Design review of an antibody Fv against a Burkholderiales DUF1488 protein

The site on this DUF1488 domain-containing protein from Burkholderiales poses a mixed chemical problem. Its strands carry aromatic and aliphatic side chains among arginines, while nearby loops and helices add acidic groups and exposed backbone. A binder has to cover the greasy surface without stripping water from polar groups and leaving them unpaired.

Target sequence: MSTEAFFHDDSGTVRFWVQLDQGHIGAMVRKETLHYRFHPQGVNDDPLATYRDHAAEIDSAVRRRVAAGSAEPILLRDGDIAPRPGAGTGR

Starting design: VH: EVQLVQSGAEVKKPGSSVKVSCKASGYTFSSYSLSWVRQAPGQGLEWMGVIMIPLGRTNYAQKFQGRVTITADESTSTAYMELSSLRSEDTAVYYCARPGNEFFFHFAYWGQGTLVTVSS VL: NFMLTQPHSVSESPGKTVTISCTRSSGNIGDEFVQWYQQRPGSAPTTVIYENNFRPSGVPDRFSGSIDSSSNSASLTISGLKTEDEADYYCQSSDTARGIYVFGGGTKLTVL

A model of the two together, with the target as the first chain:
């Protein structure tokens, strides 16, 4: 029933729930993916804090995966939260 | 306690359809997806598809695309798998399965299985 | 679509160690989680390893999982083999971009 994001130490993933138009979807992102995107120079950065600081961007990436036809299992990859894509496509 | 209780065994003729039910209890039905997995006698496990409830969004393994329809009825907490144009090689035990509470990628809870026999 | 290939059967004596391989045909196995299931005749599968190398509660620590990116494979290792470990074992992984799950062909473990 909890909707709060949490860090699952054993898998090294932040797990979170994203509100959709109807219902929720569970998603996860590896701490390495968050680190390389948001704290590439950091040491001992906190993956859960990083998710919380960037939740709007990360949750939007999940919604784009769902809009593109993905269903569970949803595990974000580096390319799902990469900076602005090349010519002709926005964030 | 999470429980997935499936409908009883069925005997079908080639070319017909079968619809297997999976009634869920012990959790909020709409909070988790539900997959269907089959196993022919003496053979391995074969994932058929998943439904994200309540979106009604489904994904199917390519092998079953066009023949399988997975649905859910939130009012009865029941999912259904319908397989059409049955052939003898569709004889199998059909399972419904749900992911774990915090570990989305493994099937932690399984129904008891439903034997579907396709014979002429 | 991708396939997961397992040996058809493996056997080993009680007390020894067995390793069951699971090779992914396309895509990087390290980009997706791998699960391992044990199945005894007449029963639904049960999870022995989830998310590459974690054990559900109640699974003995002699079960372990690993990933080898260079061979694009996962392994289930059972040490201190017991006769009750005799079962079929399936690996499972996914293509999260397409939202699909795939099982390996299964491995029959015989404990001699």
């Amino acid at each position: 029933m909890s909707t709060e994001a949490f860090f699952h130490d054993d898998s090294g993933t932040v797990r979170f729930w994203v509100q959709l138009d109807q219902g929720h979807i569970g998603a996860m992102v590896r701490k390495e993916t968050l680190h390389y995107r948001f704290h590439p120079q950091g040491v001992n950065d906190d993956p859960l804090a990083t998710y919380r600081d960037h939740a709007a961007e990360i949750d939007s990436a999940v919604r784009r995966r769902v809009a593109a036809g993905s269903a569970e299992p949803i595990l974000l990859r580096d390319g799902d939260i990469a900076p602005r894509p090349g010519a002709g496509t926005g964030r | 306690e999470v429980q997935l209780v499936q409908s009883g065994a069925e005997v079908k003729k080639p070319g017909s359809s079968v619809k297997v039910s999976c009634k869920a209890s012990g959790y909020t039905f709409s909070s988790y997806s539900l997959s269907w997995v089959r196993q022919a006698p003496g053979q391995g496990l074969e994932w058929m598809g998943v439904i994200m409830i309540p979106l009604g969004r489904t994904n199917y393994a390519q092998k079953f695309q066009g023949r399988v329809t997975i649905t859910a009825d939130e009012s009865t907490s029941t999912a259904y798998m319908e397989l059409s144009s049955l052939r003898s090689e569709d004889t199998a035990v059909y399972y419904c399965a749900r992911p774990g509470n915090e570990f989305f990628f493994h099937f932690a809870y399984w129904g008891q299985g439903t034997l579907v026999t396709v014979s002429s | 679509n991708f396939m997961l290939t397992q040996p058809h059967s493996v056997s080993e004596s009680p007390g020894k160690t067995v390793t069951i391989s699971c090779t992914r045909s396309s895509g990087n196995i390290g980009d997706e989680f791998v699960q391992w299931y044990q199945q005894r005749p007449g029963s639904a599968p049960t999870t022995v390893i989830y998310e590459n190398n974690f054990r559900p509660s109640g699974v003995p620590d002699r079960f372990s999982g690993s990933i080898d990116s260079s061979s694009n494979s996962a392994s289930l290792t059972i040490s201190g083999l017991k006769t009750e470990d005799e079962a079929d074992y399936y690996c499972q992984s996914s293509d999260t971009a397409r939202g699909i799950y795939v099982f390996g062909g299964g491995t029959k473990l015989t404990v001699l």

All structures and effects were computed, not measured, with each effect based on a prediction model's scoring of the interface. Residues are numbered sequentially along each chain, not by an antibody scheme. Each trial was built on the best design so far and compared with it.

1. Heavy-chain E102R replaced a CDR-H3 glutamate that only grazed target F6 and R15. The variant was a far better predicted binder, and the mutation was carried forward. The arginine lay against target W17, while heavy-chain L55 gained contact with target I25 and heavy-chain F103 with target F16. Light-chain E32 lost its salt bridge to target R77. A long cationic side chain probably suited the tryptophan ring better than a carboxylate could.

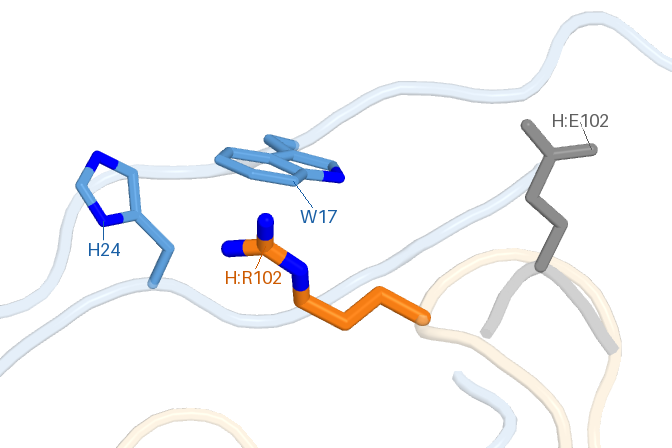
Heavy-chain E102R near target W17 and H24, with the old binder laid onto the new pose, the old side chain gray, the new one orange and target residues blue. Dashes in these pictures mark polar contacts in a single prediction; some don't hold up in repeat predictions, and the text doesn't count them.

2. Heavy-chain P54N put an amide in place of a CDR-H2 proline that brushed target Q22. The modelled interface deteriorated. The asparagine hydrogen-bonded to the backbone of target H24 and heavy-chain R57 gained packing against target V66, but heavy-chain L55 lost target I25. The new bond may not have repaid the cost of desolvating a polar group and losing a nonpolar contact.

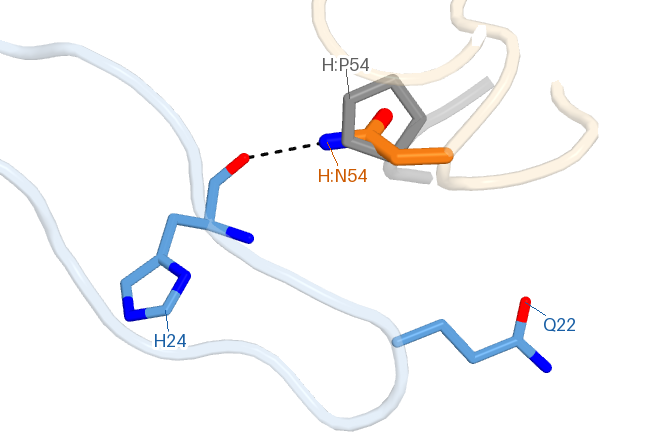
Heavy-chain P54N with target Q22 and H24.

3. Light-chain F33M and T96Y were made together. In CDR-L1, F33 had rested on target M28 and L75; in CDR-L3, T96 had touched target P73 and shared a backbone-to-backbone hydrogen bond with target A71. The pair was inferior by the score. The methionine kept only target M28, while the tyrosine met target P73 and L75 and made a backbone hydrogen bond with target S70. Heavy-chain R57 lost its own bond to that serine. Either mutation could have been responsible.

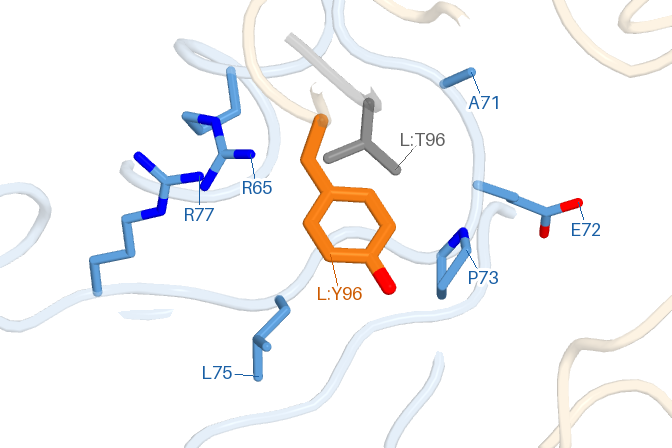
Light-chain T96Y among target R65, A71, E72, P73, L75 and R77.

4. Heavy-chain R102H exchanged the arginine lying on target W17 for histidine. By the model, this variant was far less likely to bind. It could not be placed reliably on the target, so its contacts were unknown. A shorter, mostly neutral side chain presumably could not replace the reach or charge of arginine.

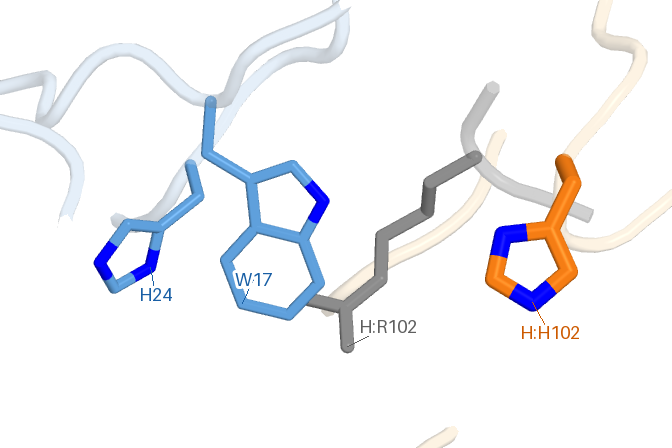
Heavy-chain R102H laid onto the earlier design's pose, beside target W17 and H24.

5. Heavy-chain R57I removed a CDR-H2 arginine that hydrogen-bonded to the backbone of target V66, G69 and S70 and leaned on that glycine. A poorer predicted binder resulted. Isoleucine scarcely reached target V66, heavy-chain L55 lost target I25, and light-chain F54 lost target S11. The likely cause was that a hydrocarbon side chain cannot donate hydrogen bonds to backbone carbonyls.

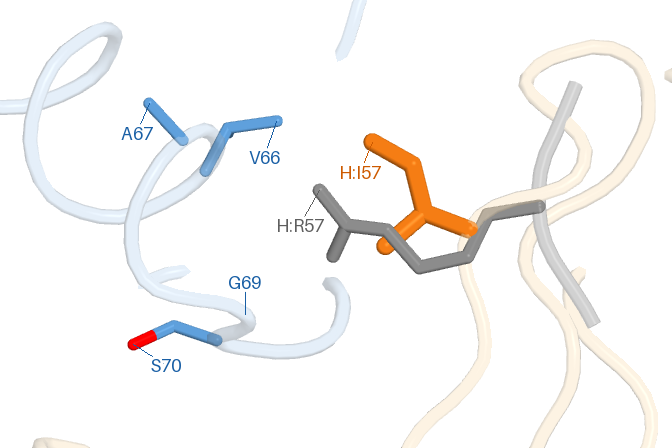
Heavy-chain R57I with target V66, A67, G69 and S70.

6. Light-chain F33W enlarged the ring that sat against target M28 and L75. The variant was inferior by the score to the best design so far. Tryptophan kept both partners and added target R30, so the contacts did not explain the result.

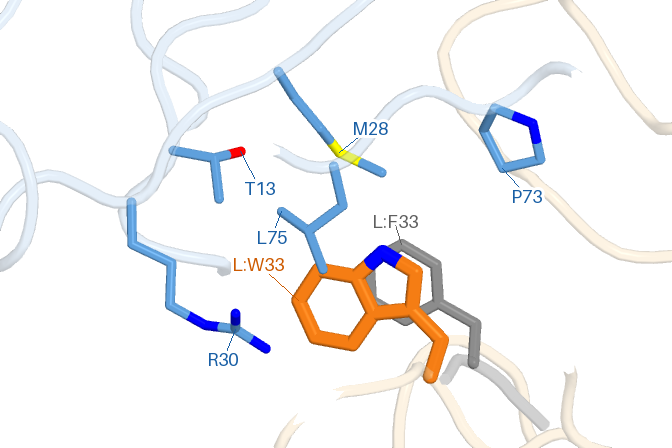
Light-chain F33W among target T13, M28, R30, P73 and L75.

7. Light-chain G99K added a long, charged side chain to a CDR-L3 glycine in marginal contact with target G69 and A71. The modelled interface deteriorated sharply. No dependable binding arrangement emerged. There may have been no room for lysine, or the binder loop may have needed a backbone shape that glycine adopts most easily.

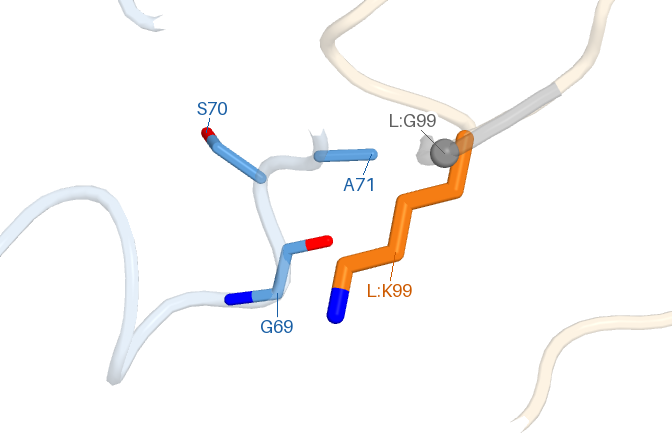
Light-chain G99K laid onto the earlier design's pose, near target G69, S70 and A71.

8. Heavy-chain L55Y and F105V changed a CDR-H2 leucine touching target I25 and a CDR-H3 phenylalanine covering target M28 and P73. Together they gave a much poorer predicted binder. The tyrosine reached target I25 and V66, but the valine retained only target P73. Heavy-chain R57 also lost its packing on target G69 and its bond to the target S70 backbone. These losses plausibly outweighed the gain, although neither mutation was tested alone.

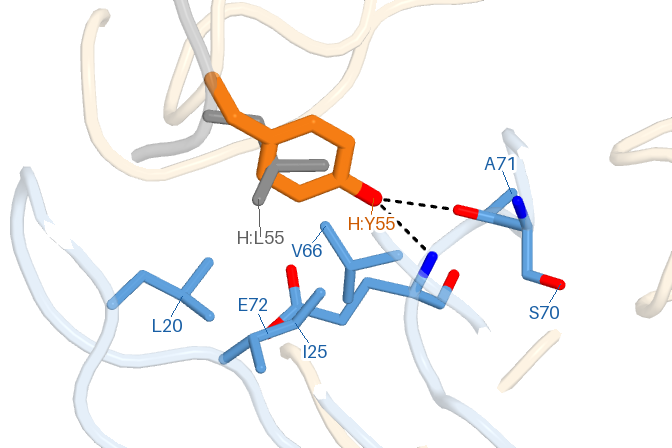
Heavy-chain L55Y among target L20, I25, V66, S70, A71 and E72.

9. Light-chain F33I substituted a branched aliphatic side chain for the ring on target M28 and L75. The model rated the variant less likely to bind. Isoleucine held target M28 but not L75. Elsewhere, heavy-chain S33 gained a hydrogen bond to target E72, and heavy-chain R102 a salt bridge to target E4. These polar additions apparently did not make up for the fit of the phenyl ring.

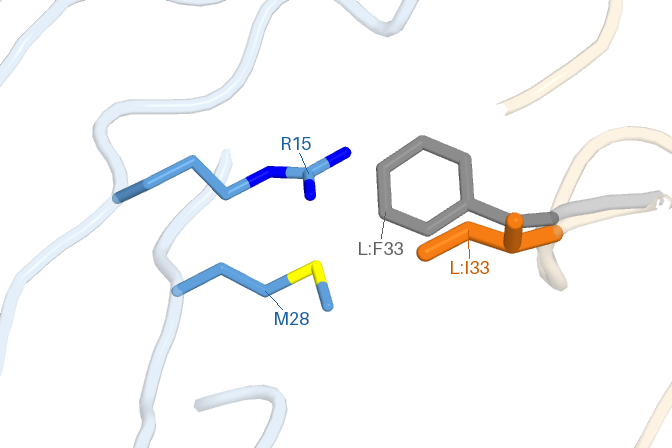
Light-chain F33I near target R15 and M28, with the old binder laid onto the new pose.

10. Light-chain F54D placed an acid where a CDR-L2 phenylalanine had contacted target H8, D10 and S11. The modelled interface was about as good as before, and the mutation was not kept. The aspartate sat near the like charge of target D10. That repulsion and the lost packing would ordinarily be costly, so this position perhaps contributed little.

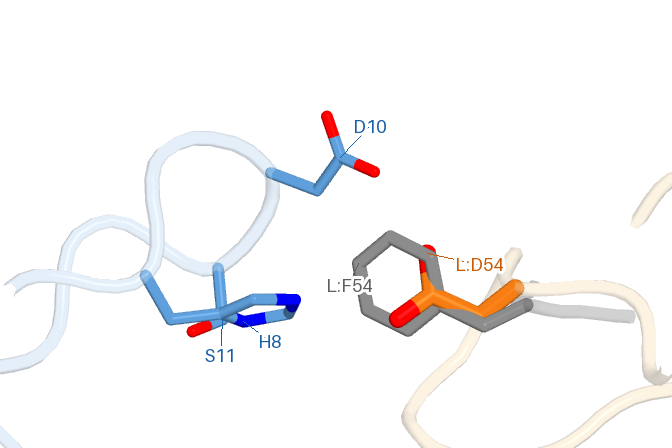
Light-chain F54D with target H8, D10 and S11.

11. Heavy-chain F104S was combined with light-chain A97I. The CDR-H3 phenylalanine had lain against target H8 and R15, and the CDR-L3 alanine had just skimmed target G69 and S70. The modelled interface improved greatly, and both mutations were carried forward. The serine hardly met target P73, whereas the isoleucine packed against target R65 and made a backbone hydrogen bond with target S70. Light-chain D31 and E32 formed salt bridges to target R77, and light-chain F33 reached target S11. Shifting bulk between the loops may have let the Fv settle more favorably, but neither mutation could be credited separately.

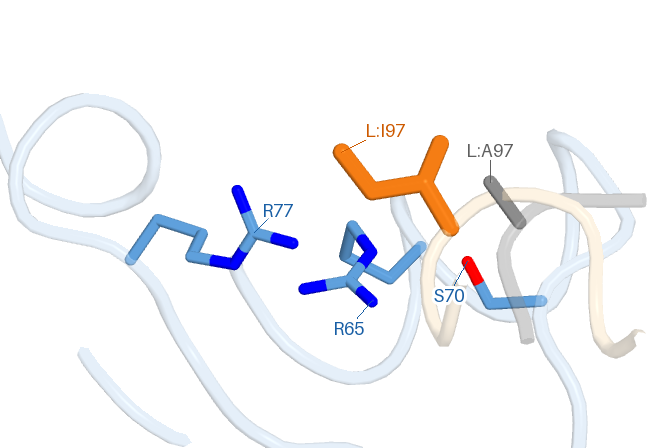
Light-chain A97I with target R65, S70 and R77.

12. Heavy-chain P54F introduced an aromatic ring at the proline that still made only glancing contact with target Q22. This design was more likely to bind, by the model, and became the best design so far. The phenylalanine lay along target Q22, G23, H24 and I25. It probably supplied nonpolar cover for this stretch of loop and strand that neither proline nor asparagine had offered.

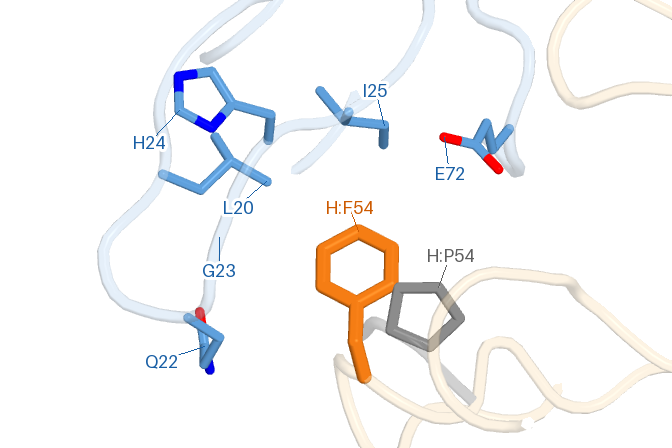
Heavy-chain P54F beside target L20, Q22, G23, H24, I25 and E72.

13. Heavy-chain F54L swapped that ring, which spanned target Q22 to I25, for leucine. The two designs were about level by the score, and phenylalanine stayed. Leucine touched only target Q22, which suggested that a sizeable hydrophobic side chain mattered more here than aromaticity or the full spread of contacts.

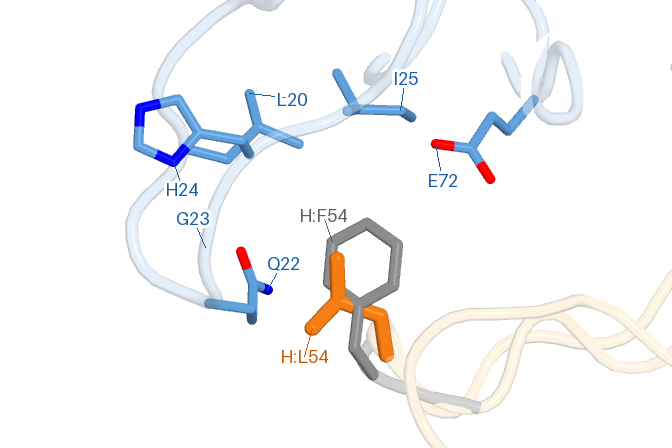
Heavy-chain F54L beside target L20, Q22, G23, H24, I25 and E72.

14. Light-chain F33Q put a polar side chain in place of the ring, which by then rested on target S11 and L75. The variant was a poorer predicted binder. Glutamine made only faint contact with target M28, and heavy-chain F103 lost its packing on that methionine, although light-chain F54 regained target S11. A flexible amide seemed an inadequate replacement for a flat hydrophobic face.

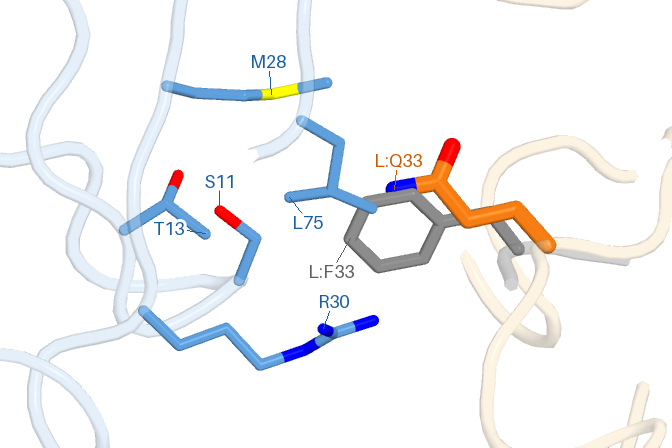
Light-chain F33Q among target S11, T13, M28, R30 and L75.

15. Heavy-chain F105N replaced the phenylalanine over target M28 and P73 with a small amide. Binding became less likely, according to the model. Asparagine kept target P73 but lost M28, as valine had in trial 8. Light-chain F33 picked up target M28 and light-chain D31 packed against target R77, while heavy-chain N59 lost a hydrogen bond to the target G69 backbone. A large nonpolar side chain was probably needed to span the methionine and proline.

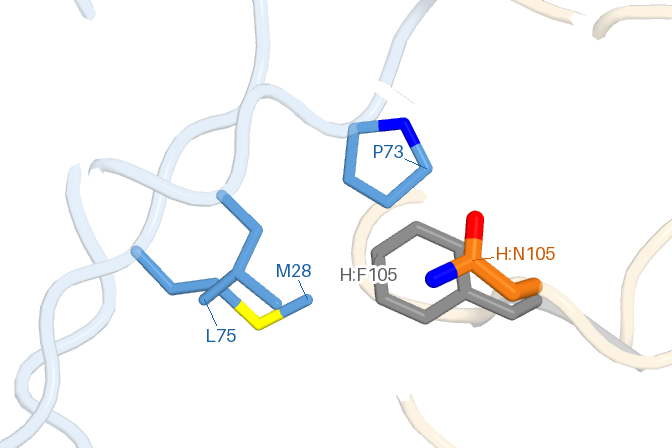
Heavy-chain F105N with target M28, P73 and L75.

The best design overall came from trial 12 and carried heavy-chain P54F, E102R and F104S with light-chain A97I. It was a far better predicted binder than the starting design, and its interface was modelled with confidence.

Final design: VH: EVQLVQSGAEVKKPGSSVKVSCKASGYTFSSYSLSWVRQAPGQGLEWMGVIMIFLGRTNYAQKFQGRVTITADESTSTAYMELSSLRSEDTAVYYCARPGNRFSFHFAYWGQGTLVTVSS VL: NFMLTQPHSVSESPGKTVTISCTRSSGNIGDEFVQWYQQRPGSAPTTVIYENNFRPSGVPDRFSGSIDSSSNSASLTISGLKTEDEADYYCQSSDTIRGIYVFGGGTKLTVL

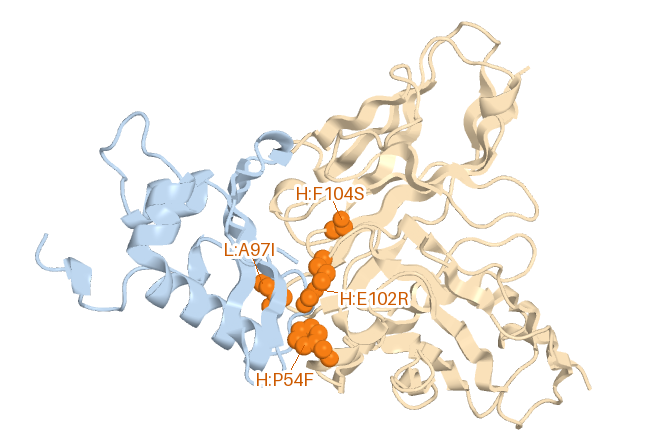
The whole final complex, with the target pale blue, the binder pale orange and side chains that differ from the start as orange spheres.

The predictions favored an aromatic center over the target's strands. Heavy-chain F103, which was never varied, covered target F6, R15 to W17 and G26 to M28, and heavy-chain F105 spanned target M28 and P73. Light-chain F33, against target S11 and L75, was preferred to larger, aliphatic and polar replacements. Heavy-chain position 54 did best with a substantial hydrophobic residue, either phenylalanine or leucine.

Around that center, the predictions favored arginine at heavy-chain 102, which finally engaged target W17, E72 and the H24 backbone, and at heavy-chain 57, which bonded to the backbone of target V66 and S70. Light-chain acids met the target's arginines, D31 and E32 pairing with target R77 and E51 with target R15, although none was mutated. Serine at heavy-chain 104 and isoleucine at light-chain 97 were favored as a pair.

The changes to avoid, by the model, were shortening either heavy-chain arginine, shrinking heavy-chain F105, replacing light-chain F33, and placing asparagine at heavy-chain 54 or lysine at light-chain 99. An added hydrogen bond or contact did not by itself make a better predicted binder.